Target, a C-type lectin domain-containing protein from Panagrolaimus: MAILCVILFAVFFQTTEGTPIKPGATGRYCGWGRYNVVTGGLSDYEYDHYCGVHLIGKDYRACVTVAYANNYTEMGCDNDGGIFPTCDHDQDYCYYSGDTRICCCNSDHCNDCSLHPRHCFNPRSEITTTPPPTTTTTTTLPTTTTTKSLPQTTTKPPSTTCAPGGVKWQKDCYFFNGTLSAFIIAEEMCNNLGGHLSSIHDGFTNNFIARKFLSFYKLFFIKKLTENAAYYFHESTTVDLWIGGSDMISLGNWSWTDGNPFTFTEWNHGKNVTGEDCLAQSFNDGRWNAVDCFKAKPYACTVPL

Starting design, a 79-residue minibinder: MPTQEEVSFKLRKATDFLENNPDITYQVFRIVYRLAANYTEELAGTNASPELEEAAEEFDEAAEEWQASYRRRLRRRRR

The predicted pose of the binder on its target:
């Protein structure tokens, strides 16, 4: 009894090595969709299709092309969806299964037919065709006789007014939304308006956003109070909104979702100290904190005029 | 520099986000996945604890389920 318990106890408390976390264990990104070898057309296409299986394991998929004899080629992950066979991950190679040509490759986007159309051909295709058109090199034709001087002003004059709900500031429209959303969803909502979560490049714009959001939020909060009395006590503690800063793409390297340079800052305490990855502005004082990207917050969108 | 416990907690938040937001776009999904992968990359060169392995497995399952659901929605739309 005691001897058996000691043996079982030792087995249960035996240290085991965890799975090693290797650099680059983020999975595989592949082209995905259907490619028409004759036209070069894509359908159901995704440039960055996720083919990983495990975040910290080694089991990620190769990129695959399945080139049918009918001039259609499927792009995807190996061992995915029943039509993509399992690949050998040690090398790139092609083979035939019947008249279908299958190619496996082991770098991101290596199977993308729009980038590498030669990998998507099936020489056994019943329809004889030339390779799809490659990117035509823009060779400047000497067109000295056809000058389009002053043919028209192709630039549309900027609108002088924002779409309904927008607040004009300088050369942009600002849209404030009191709906509580995670950062990434808020960015998508701004993209649906034709803009991004607001970037901030000077103290005047920083103050404008904080003050205008505070005014908007008072009106939004009063409306919610009349619809739901309990809402008042919870919303009175909301103190910040999403703006478009994050380091999600490259941790430690802050950027704006609209691609503008991340040079002006207004960090609370003069610097980011939290280790969180998404940027919120306090509308009480305009100071910035890095916060959890999945927290639900109101937000500001900027849409160019 | 994060601990494995901090990364496990962040992975579980990302998992909860995917499970609670089945109707997000593929672009949003890809960003969430990249963020989760970046958290684990901070721990490269260490051995995963059982807690971290469980959190990562839970995220992997949520990501796979989300992608399967997304593909079903695409097929129902016929393009």
């Amino acid at each position: 009894m005691a001897i058996l318990c000691v043996i079982l106890f030792a087995v249960f408390f035996q240290t085991t090595e965890g799975t090693p976390i290797k650099p680059g264990a983020t999975g595989r990104y592949c082209g995905w969709g259907r490619y028409n070898v004759v036209t070069g057309g894509l359908s159901d296409y995704e440039y960055d299709h996720y083919c990983g299986v495990h975040l910290i394991g080694k089991d990620y998929r190769a990129c695959v092309t399945v080139a049918y004899a009918n001039n259609y080629t499927e792009m995807g992950c190996d061992n995915d969806g029943g039509i993509f066979p399992t690949c050998d991950h040690d090398q790139d190679y092609c083979y035939y299964s019947g008249d279908t040509r299958i190619c496996c490759c082991n770098s991101d986007h290596c199977n993308d037919c729009s980038l590498h159309p030669r990998h998507c051909f099936n020489p056994r295709s019943e329809i004889t065709t030339t390779p799809p058109p490659t990117t035509t090199t823009t060779t400047t034709l000497p067109t000295t006789t056809t000058t389009k001087s002053l043919p028209q002003t192709t630039t549309k004059p900027p609108s002088t007014t924002c779409a309904p709900g927008g607040v004009k500031w300088q050369k942009d429209c600002y849209f404030f939304n009191g709906t509580l959303s995670a950062f990434i969803i808020a960015e998508e909502m701004c993209n649906n308006l034709g803009g991004h979560l607001s970037s901030i490049h000077d103290g005047f714009t920083n103050n404008f956003i904080a003050r205008k959001f505070l005014s908007f939020y008072k009106l939004f909060f009063i409306k919610k109070l009349t619809e739901n009395a309990a809402y008042y006590f919870h919303e009175s503690t909301t103190v910040d909104l999403w703006i478009g800063g994050s380091d999600m793409i490259s941790l430690g390297n802050w950027s704006w979702t609209d691609g503008n340079p991340f040079t002006f800052t207004e960090w609370n305490h003069g610097k980011n100290v939290t280790g969180e990855d998404c940027l919120a502005q306090s509308f009480n004082d305009g100071r910035w904190n890095a916060v959890d990207c999945f927290k639900a917050k109101p937000y500001a969108c900027t849409v160019p005029l | 520099m994060p601990t494995q416990e901090e990364v496990s907690f962040k992975l579980r938040k990302a998992t909860d986000f995917l499970e609670n937001n089945p109707d997000i776009t593929y672009q949003v999904f890809r960003i969430v996945y990249r963020l989760a992968a970046n958290y684990t990359e901070e721990l490269a060169g260490t051995n995963a604890s059982p807690e971290l392995e469980e959190a990562a497995e839970e995220f992997d399952e949520a990501a796979e389920e989300w992608q399967a659901s997304y593909r079903r929605r695409l097929r129902r739309r016929r393009r």

The site includes the target's Thr19–Thr26 loop, a stretch carrying Tyr50 and Leu55, and a nonpolar patch around Ile184, Met248 and Phe294. All structures and binding outcomes here are computed estimates, and none has been measured. Each round mutates the incumbent, the best binder so far.

## Round 1

Do Phe29 to Gln and Arg30 to Leu make the binder less sticky?

Result: Yes, much less, as predicted. In helix 2, Phe29 lies against target Tyr50 and Arg30 pairs with target Asp48. The variant gives up both ring and charge, and cannot be placed reliably.

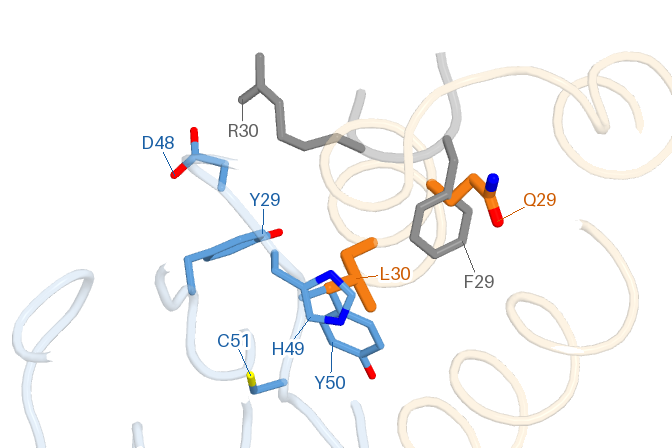
Phe29 to Gln and Arg30 to Leu, overlaid on the earlier pose near target Asp48 and Tyr50, with old side chains gray, new ones orange and target residues blue. Dashes in these pictures mark polar contacts in a single prediction; only those that persist from model to model count as bonds in the text.

## Round 2

Do Leu35 to Val and Phe59 to Tyr weaken or strengthen the grip?

Result: The predicted grip weakens sharply. Leu35 meets target Met248 and Phe294, while Phe59 meets target Leu55. Shorter reach or an added hydroxyl could disturb these greasy contacts, but no trustworthy pose shows which.

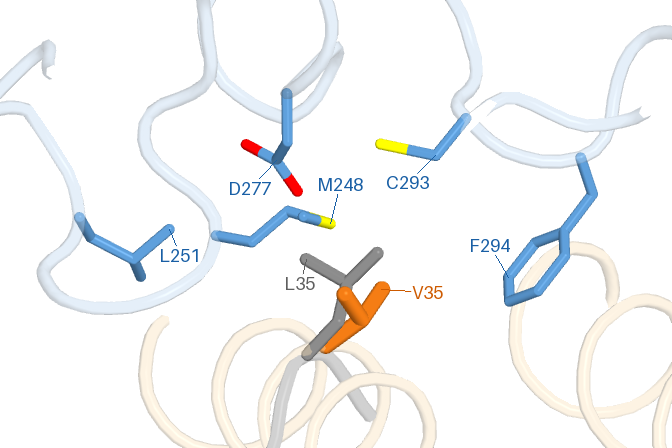
Leu35 to Val near target Met248 and Phe294.

## Round 3

Are Phe17 to Met and Arg71 to Asp likely to hurt the interaction?

Result: Yes, badly, with no dependable pose predicted. Phe17 in helix 1 covers target Ala182, Ile185 and Phe294, which flexible methionine may fit less well. Arg71 only grazes target Trp32 and His49, though its charge reversal could also matter.

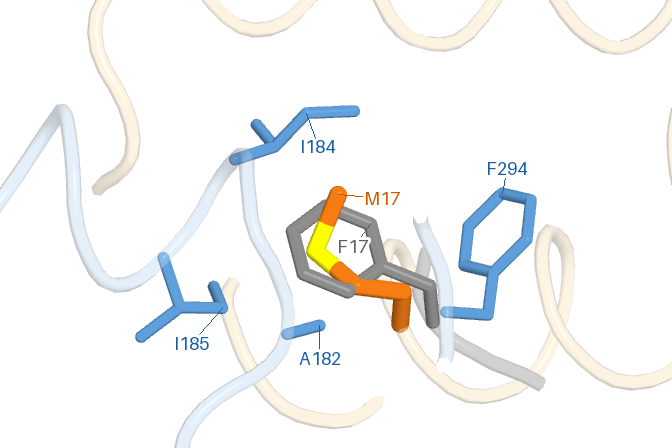
Phe17 to Met near target Ala182, Ile185 and Phe294.

## Round 4

With Arg34 to Lys and Tyr39 to Gln, is binding tighter or looser?

Result: Far looser in the model, and the pose is uncertain. Arg34 only skims target Thr26 and Tyr29, whereas Tyr39 hydrogen-bonds to target Asp277, a bond glutamine may be too short to keep.

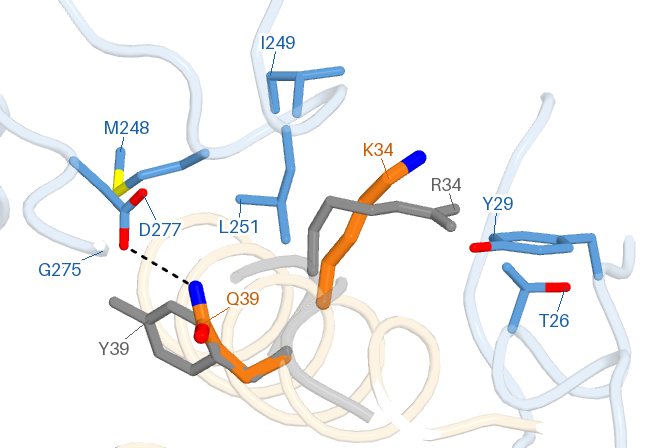
Arg34 to Lys and Tyr39 to Gln near target Thr26, Tyr29 and Asp277.

## Round 5

What is the net effect of Val32 to Arg and Gln67 to Phe?

Result: A large predicted loss, without a reliable pose. Val32 rests on target Phe294, an awkward place for a long, charged side chain. Phenylalanine cannot reproduce Gln67's hydrogen bond to the target Tyr50 backbone.

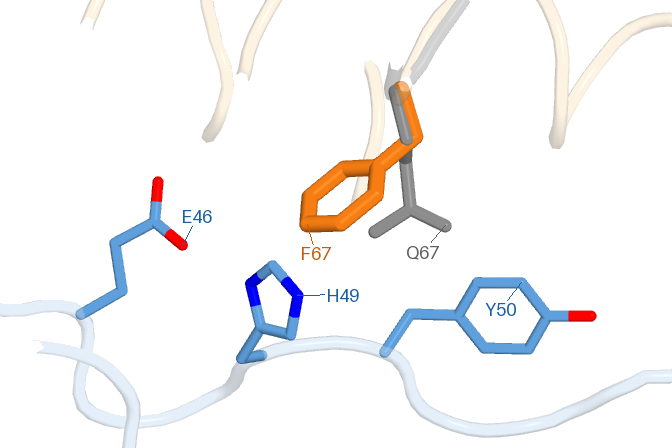
Gln67 to Phe, overlaid on the earlier pose near target His49 and Tyr50.

## Round 6

Are Arg30 to Glu and Tyr33 to His a gain or a loss?

Result: A predicted gain, making this the incumbent. Position 30 loses its salt bridge to target Asp48 and just brushes target Tyr29. His33 keeps tyrosine's hydrogen bond and contact with target Tyr50 but leaves target Thr26, Tyr29 and Leu55. Binder Arg34 now hydrogen-bonds to target Tyr29, perhaps using the freed space. Neither mutation can be credited alone.

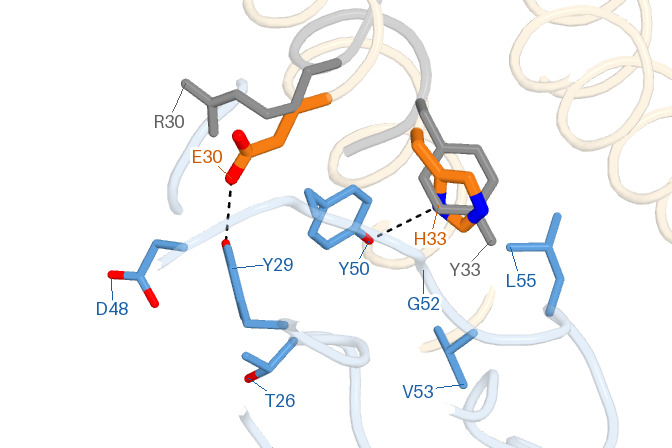
Arg30 to Glu and Tyr33 to His near target Tyr29, Asp48 and Tyr50.

## Round 7

Do Tyr39 to Phe and Glu64 to Lys reduce stickiness?

Result: Yes, greatly, by prediction. Without the hydroxyl, position 39 loses its hydrogen bond to target Asp277 and its contact with target Leu251. Position 64 switches its hydrogen bond from target His54 to Asn79. With round 4, this suggests Tyr39 matters, though neither round isolates it.

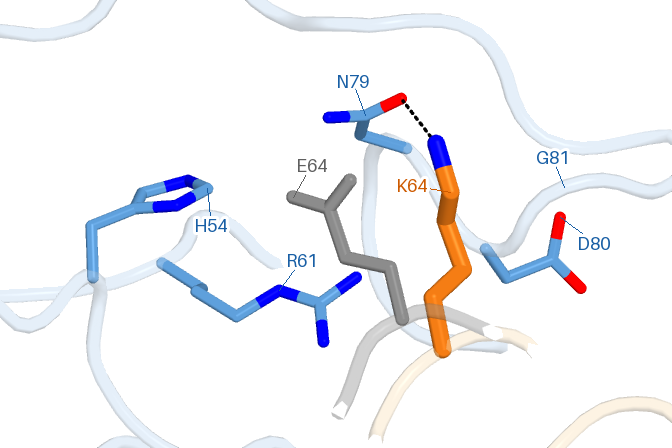
Glu64 to Lys near target His54 and Asn79.

## Round 8

Do Thr25 to Ser and Ala37 to Val weaken or strengthen the grip?

Result: Neither; the predicted grip is essentially unchanged, and the incumbent stays. Ser25 retains the hydrogen bond to target Glu188, and position 37 remains marginal beside target Leu55. Binder Arg34 loses its bond to target Tyr29 at no evident cost.

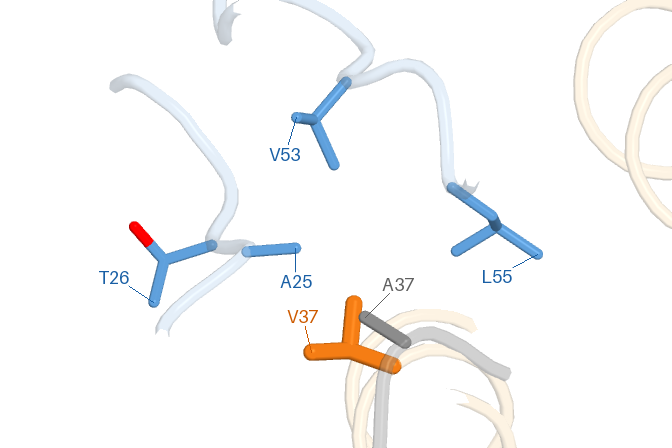
Ala37 to Val near target Thr26 and Leu55.

## Round 9

Are Arg34 to Phe and Arg75 to Tyr likely to hurt?

Result: Yes, the predicted harm is large. Phe34 cannot hydrogen-bond to target Tyr29 and finds little else to touch, while position 75 still meets target Ile83. Since round 8 tolerates losing that bond, removing the positive charges may matter more.

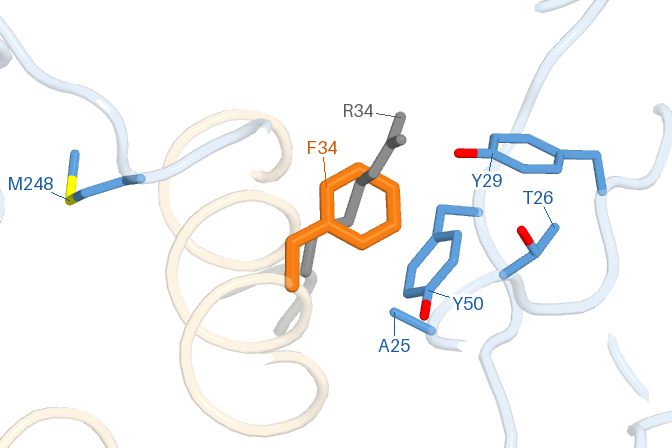
Arg34 to Phe near target Tyr29 and Tyr50.

## Round 10

Do Glu30 to Tyr and His33 to Ile give tighter or looser binding?

Result: Much looser, as modelled. Tyr30 settles against target Tyr29, and Ile33 against target Tyr50 and Val53. However, the hydrogen bonds from position 33 to target Tyr50 and binder Arg34 to target Tyr29 vanish. Added nonpolar contact apparently fails to compensate.

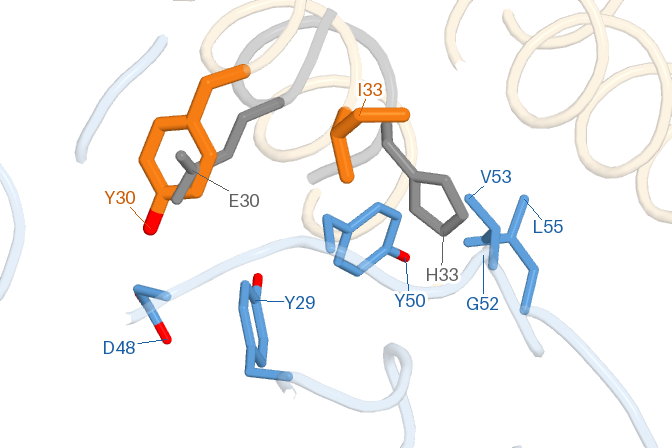
Glu30 to Tyr and His33 to Ile near target Tyr29, Tyr50 and Val53.

## Round 11

What is the net effect of Glu6 to Asp and Glu41 to Asn?

Result: A net predicted gain, and both carry forward in the new incumbent. Asn41 gives up contact with target Pro23, keeps the hydrogen bond to the target Gly24 backbone and adds one to target Lys58. Position 6 has no lasting target contact either way, so Asn41 is the likelier, unproven cause.

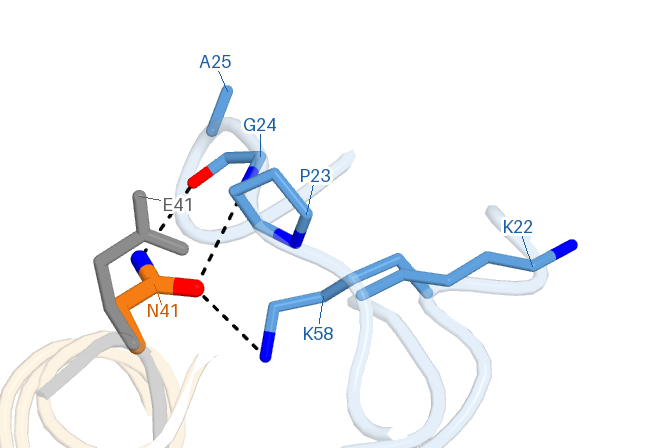
Glu41 to Asn near target Pro23, Gly24 and Lys58.

## Round 12

Are Ala44 to Lys and Arg78 to Tyr a gain or a loss?

Result: A predicted loss. Position 44, in a loop, still touches target Pro23. Arg78 forms a salt bridge with target Asp44 despite the like charge of target Arg34 nearby, whereas Tyr78 holds no steady contact. The missing bridge plausibly contributes.

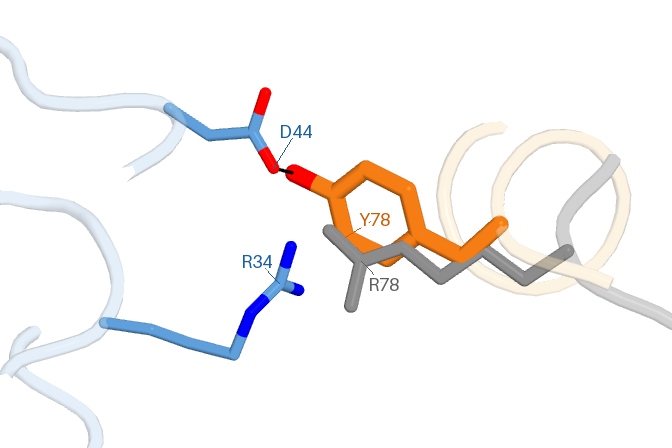
Arg78 to Tyr near target Arg34 and Asp44.

## Round 13

Does Phe59 to Tyr alone make the binder less sticky?

Result: Yes, far less in the prediction. Either ring meets target Leu55, and binder Asp60 even gains a hydrogen bond to target His54, so the contacts do not explain the drop. Burying a hydroxyl may be costly. This mutation could also account for round 2.

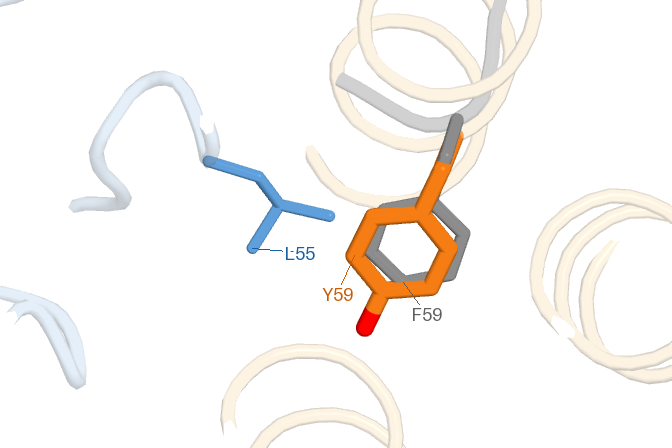
Phe59 to Tyr beside target Leu55.

## Round 14

Does Ile24 to Tyr weaken or strengthen the grip?

Result: It greatly weakens the predicted grip. This loop position keeps target Ile185 and now reaches target Glu188. Elsewhere, binder Lys10 loses its salt bridge to target Asp277, Tyr39 leaves target Leu251, and Gln67 releases the target Tyr50 backbone. The bulkier ring may shift the whole binder.

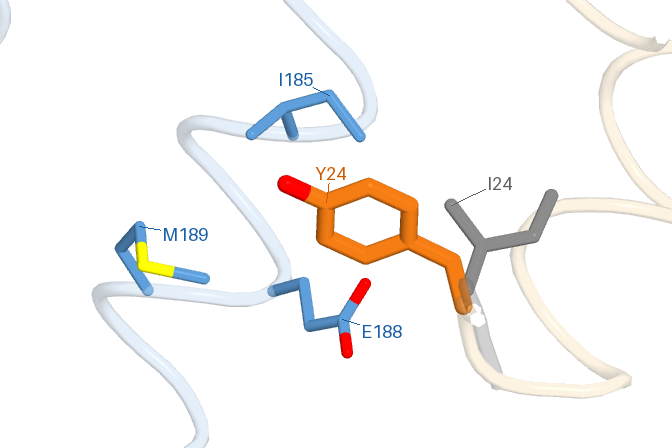
Ile24 to Tyr near target Ile185 and Glu188.

## Round 15

Are Val28 to Ala and Gly45 to Glu likely to hurt?

Result: Yes, predicted binding falls. Position 28 and binder Ile31 both lose target Ile184, suggesting a loosened nonpolar cluster, and binder Lys10 loses its bridge to target Asp277. Glu45 preserves the backbone hydrogen bond to target Ile21, though replacing glycine might strain the loop.

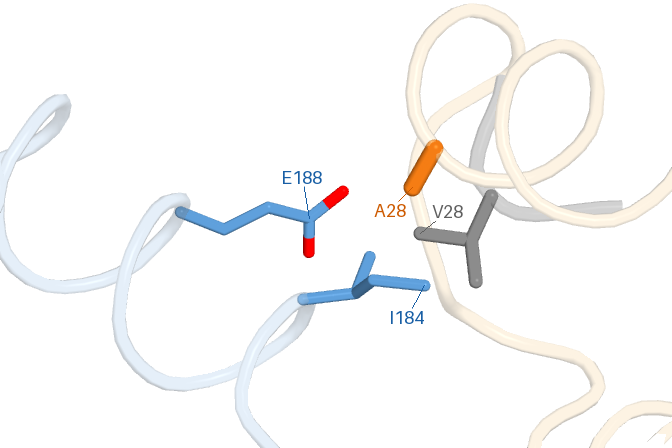
Val28 to Ala near target Ile184 and Glu188.

## Round 16

With Glu30 to Ala and Asn41 to Arg, is binding tighter or looser?

Result: Far looser by prediction, with no credible pose. In the incumbent, Glu30 hydrogen-bonds to target Tyr29 and touches target Tyr50, beyond alanine's likely reach. Arginine in place of Asn41 may crowd target Gly24 or repel target Lys58.

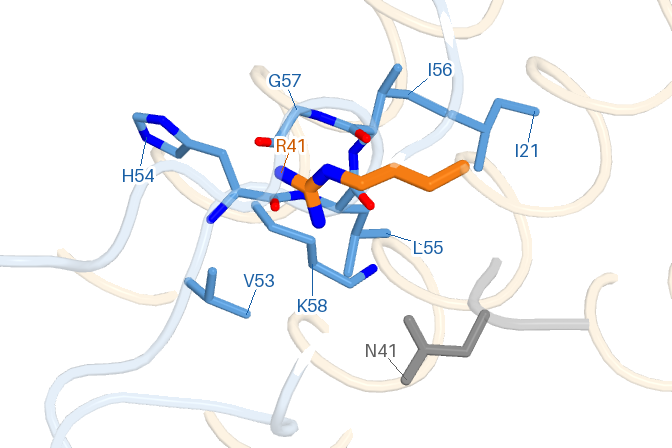
Asn41 to Arg, overlaid on the earlier pose near target Ile56 and Lys58.

## Round 17

What is the net effect of Arg71 to Phe?

Result: A net predicted gain, giving a new incumbent. In helix 3, Arg71 has by now come to touch target Trp32 and Phe84 and pair with target Asp80. Phe71 lies against target Trp32 and His49, while binder Arg75 takes over the salt bridge. The ring probably suits these aromatic neighbors, and the charge pairing survives.

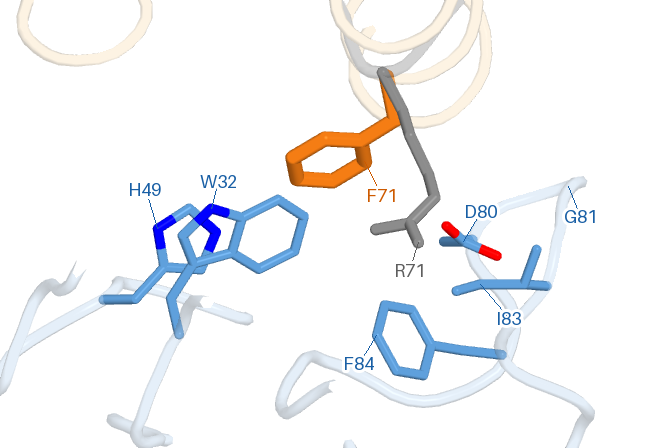
Arg71 to Phe near target Trp32, His49 and Asp80.

## What the target wants

The best design overall: MPTQEDVSFKLRKATDFLENNPDITYQVFEIVHRLAANYTNELAGTNASPELEEAAEEFDEAAEEWQASYFRRLRRRRR

It carries Glu6 to Asp, Arg30 to Glu, Tyr33 to His, Glu41 to Asn and Arg71 to Phe. Its modelled interface is confident and its predicted binding far better than the start's.

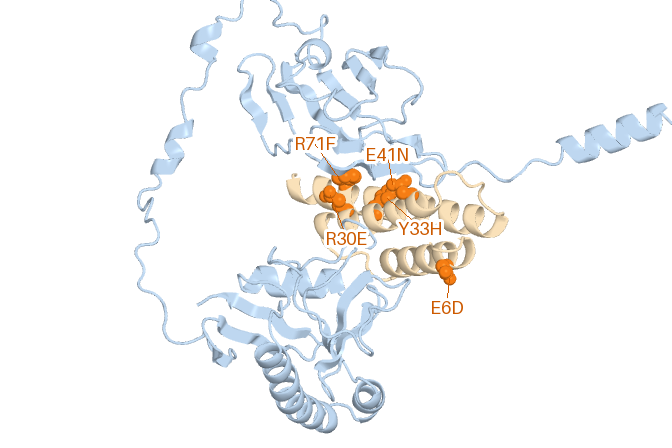
The final complex, target pale blue and binder pale orange, with changed side chains as orange spheres.

The predictions favor nonpolar binder residues Phe17, Ile24, Val28, Ile31, Val32 and Leu35 over the target patch of Ile184, Ile185, Met248 and Phe294. They also favor phenylalanine at 59 against target Leu55 and at 71 against target Trp32.

Around target Tyr29 and Tyr50, they favor binder Phe29 beside polar Glu30, His33 and Arg34. Elsewhere they favor hydrogen bonds from binder Tyr39 to target Asp277 and Asn41 to target Gly24 and Lys58, plus positive side chains at 10, 75 and 78 facing target aspartates.

The clearest things to avoid are tyrosines at binder positions 24 and 59, each tested alone. Paired mutations argue more tentatively against shrinking or charging the nonpolar core, or trading hydrogen-bonding side chains for greasy ones.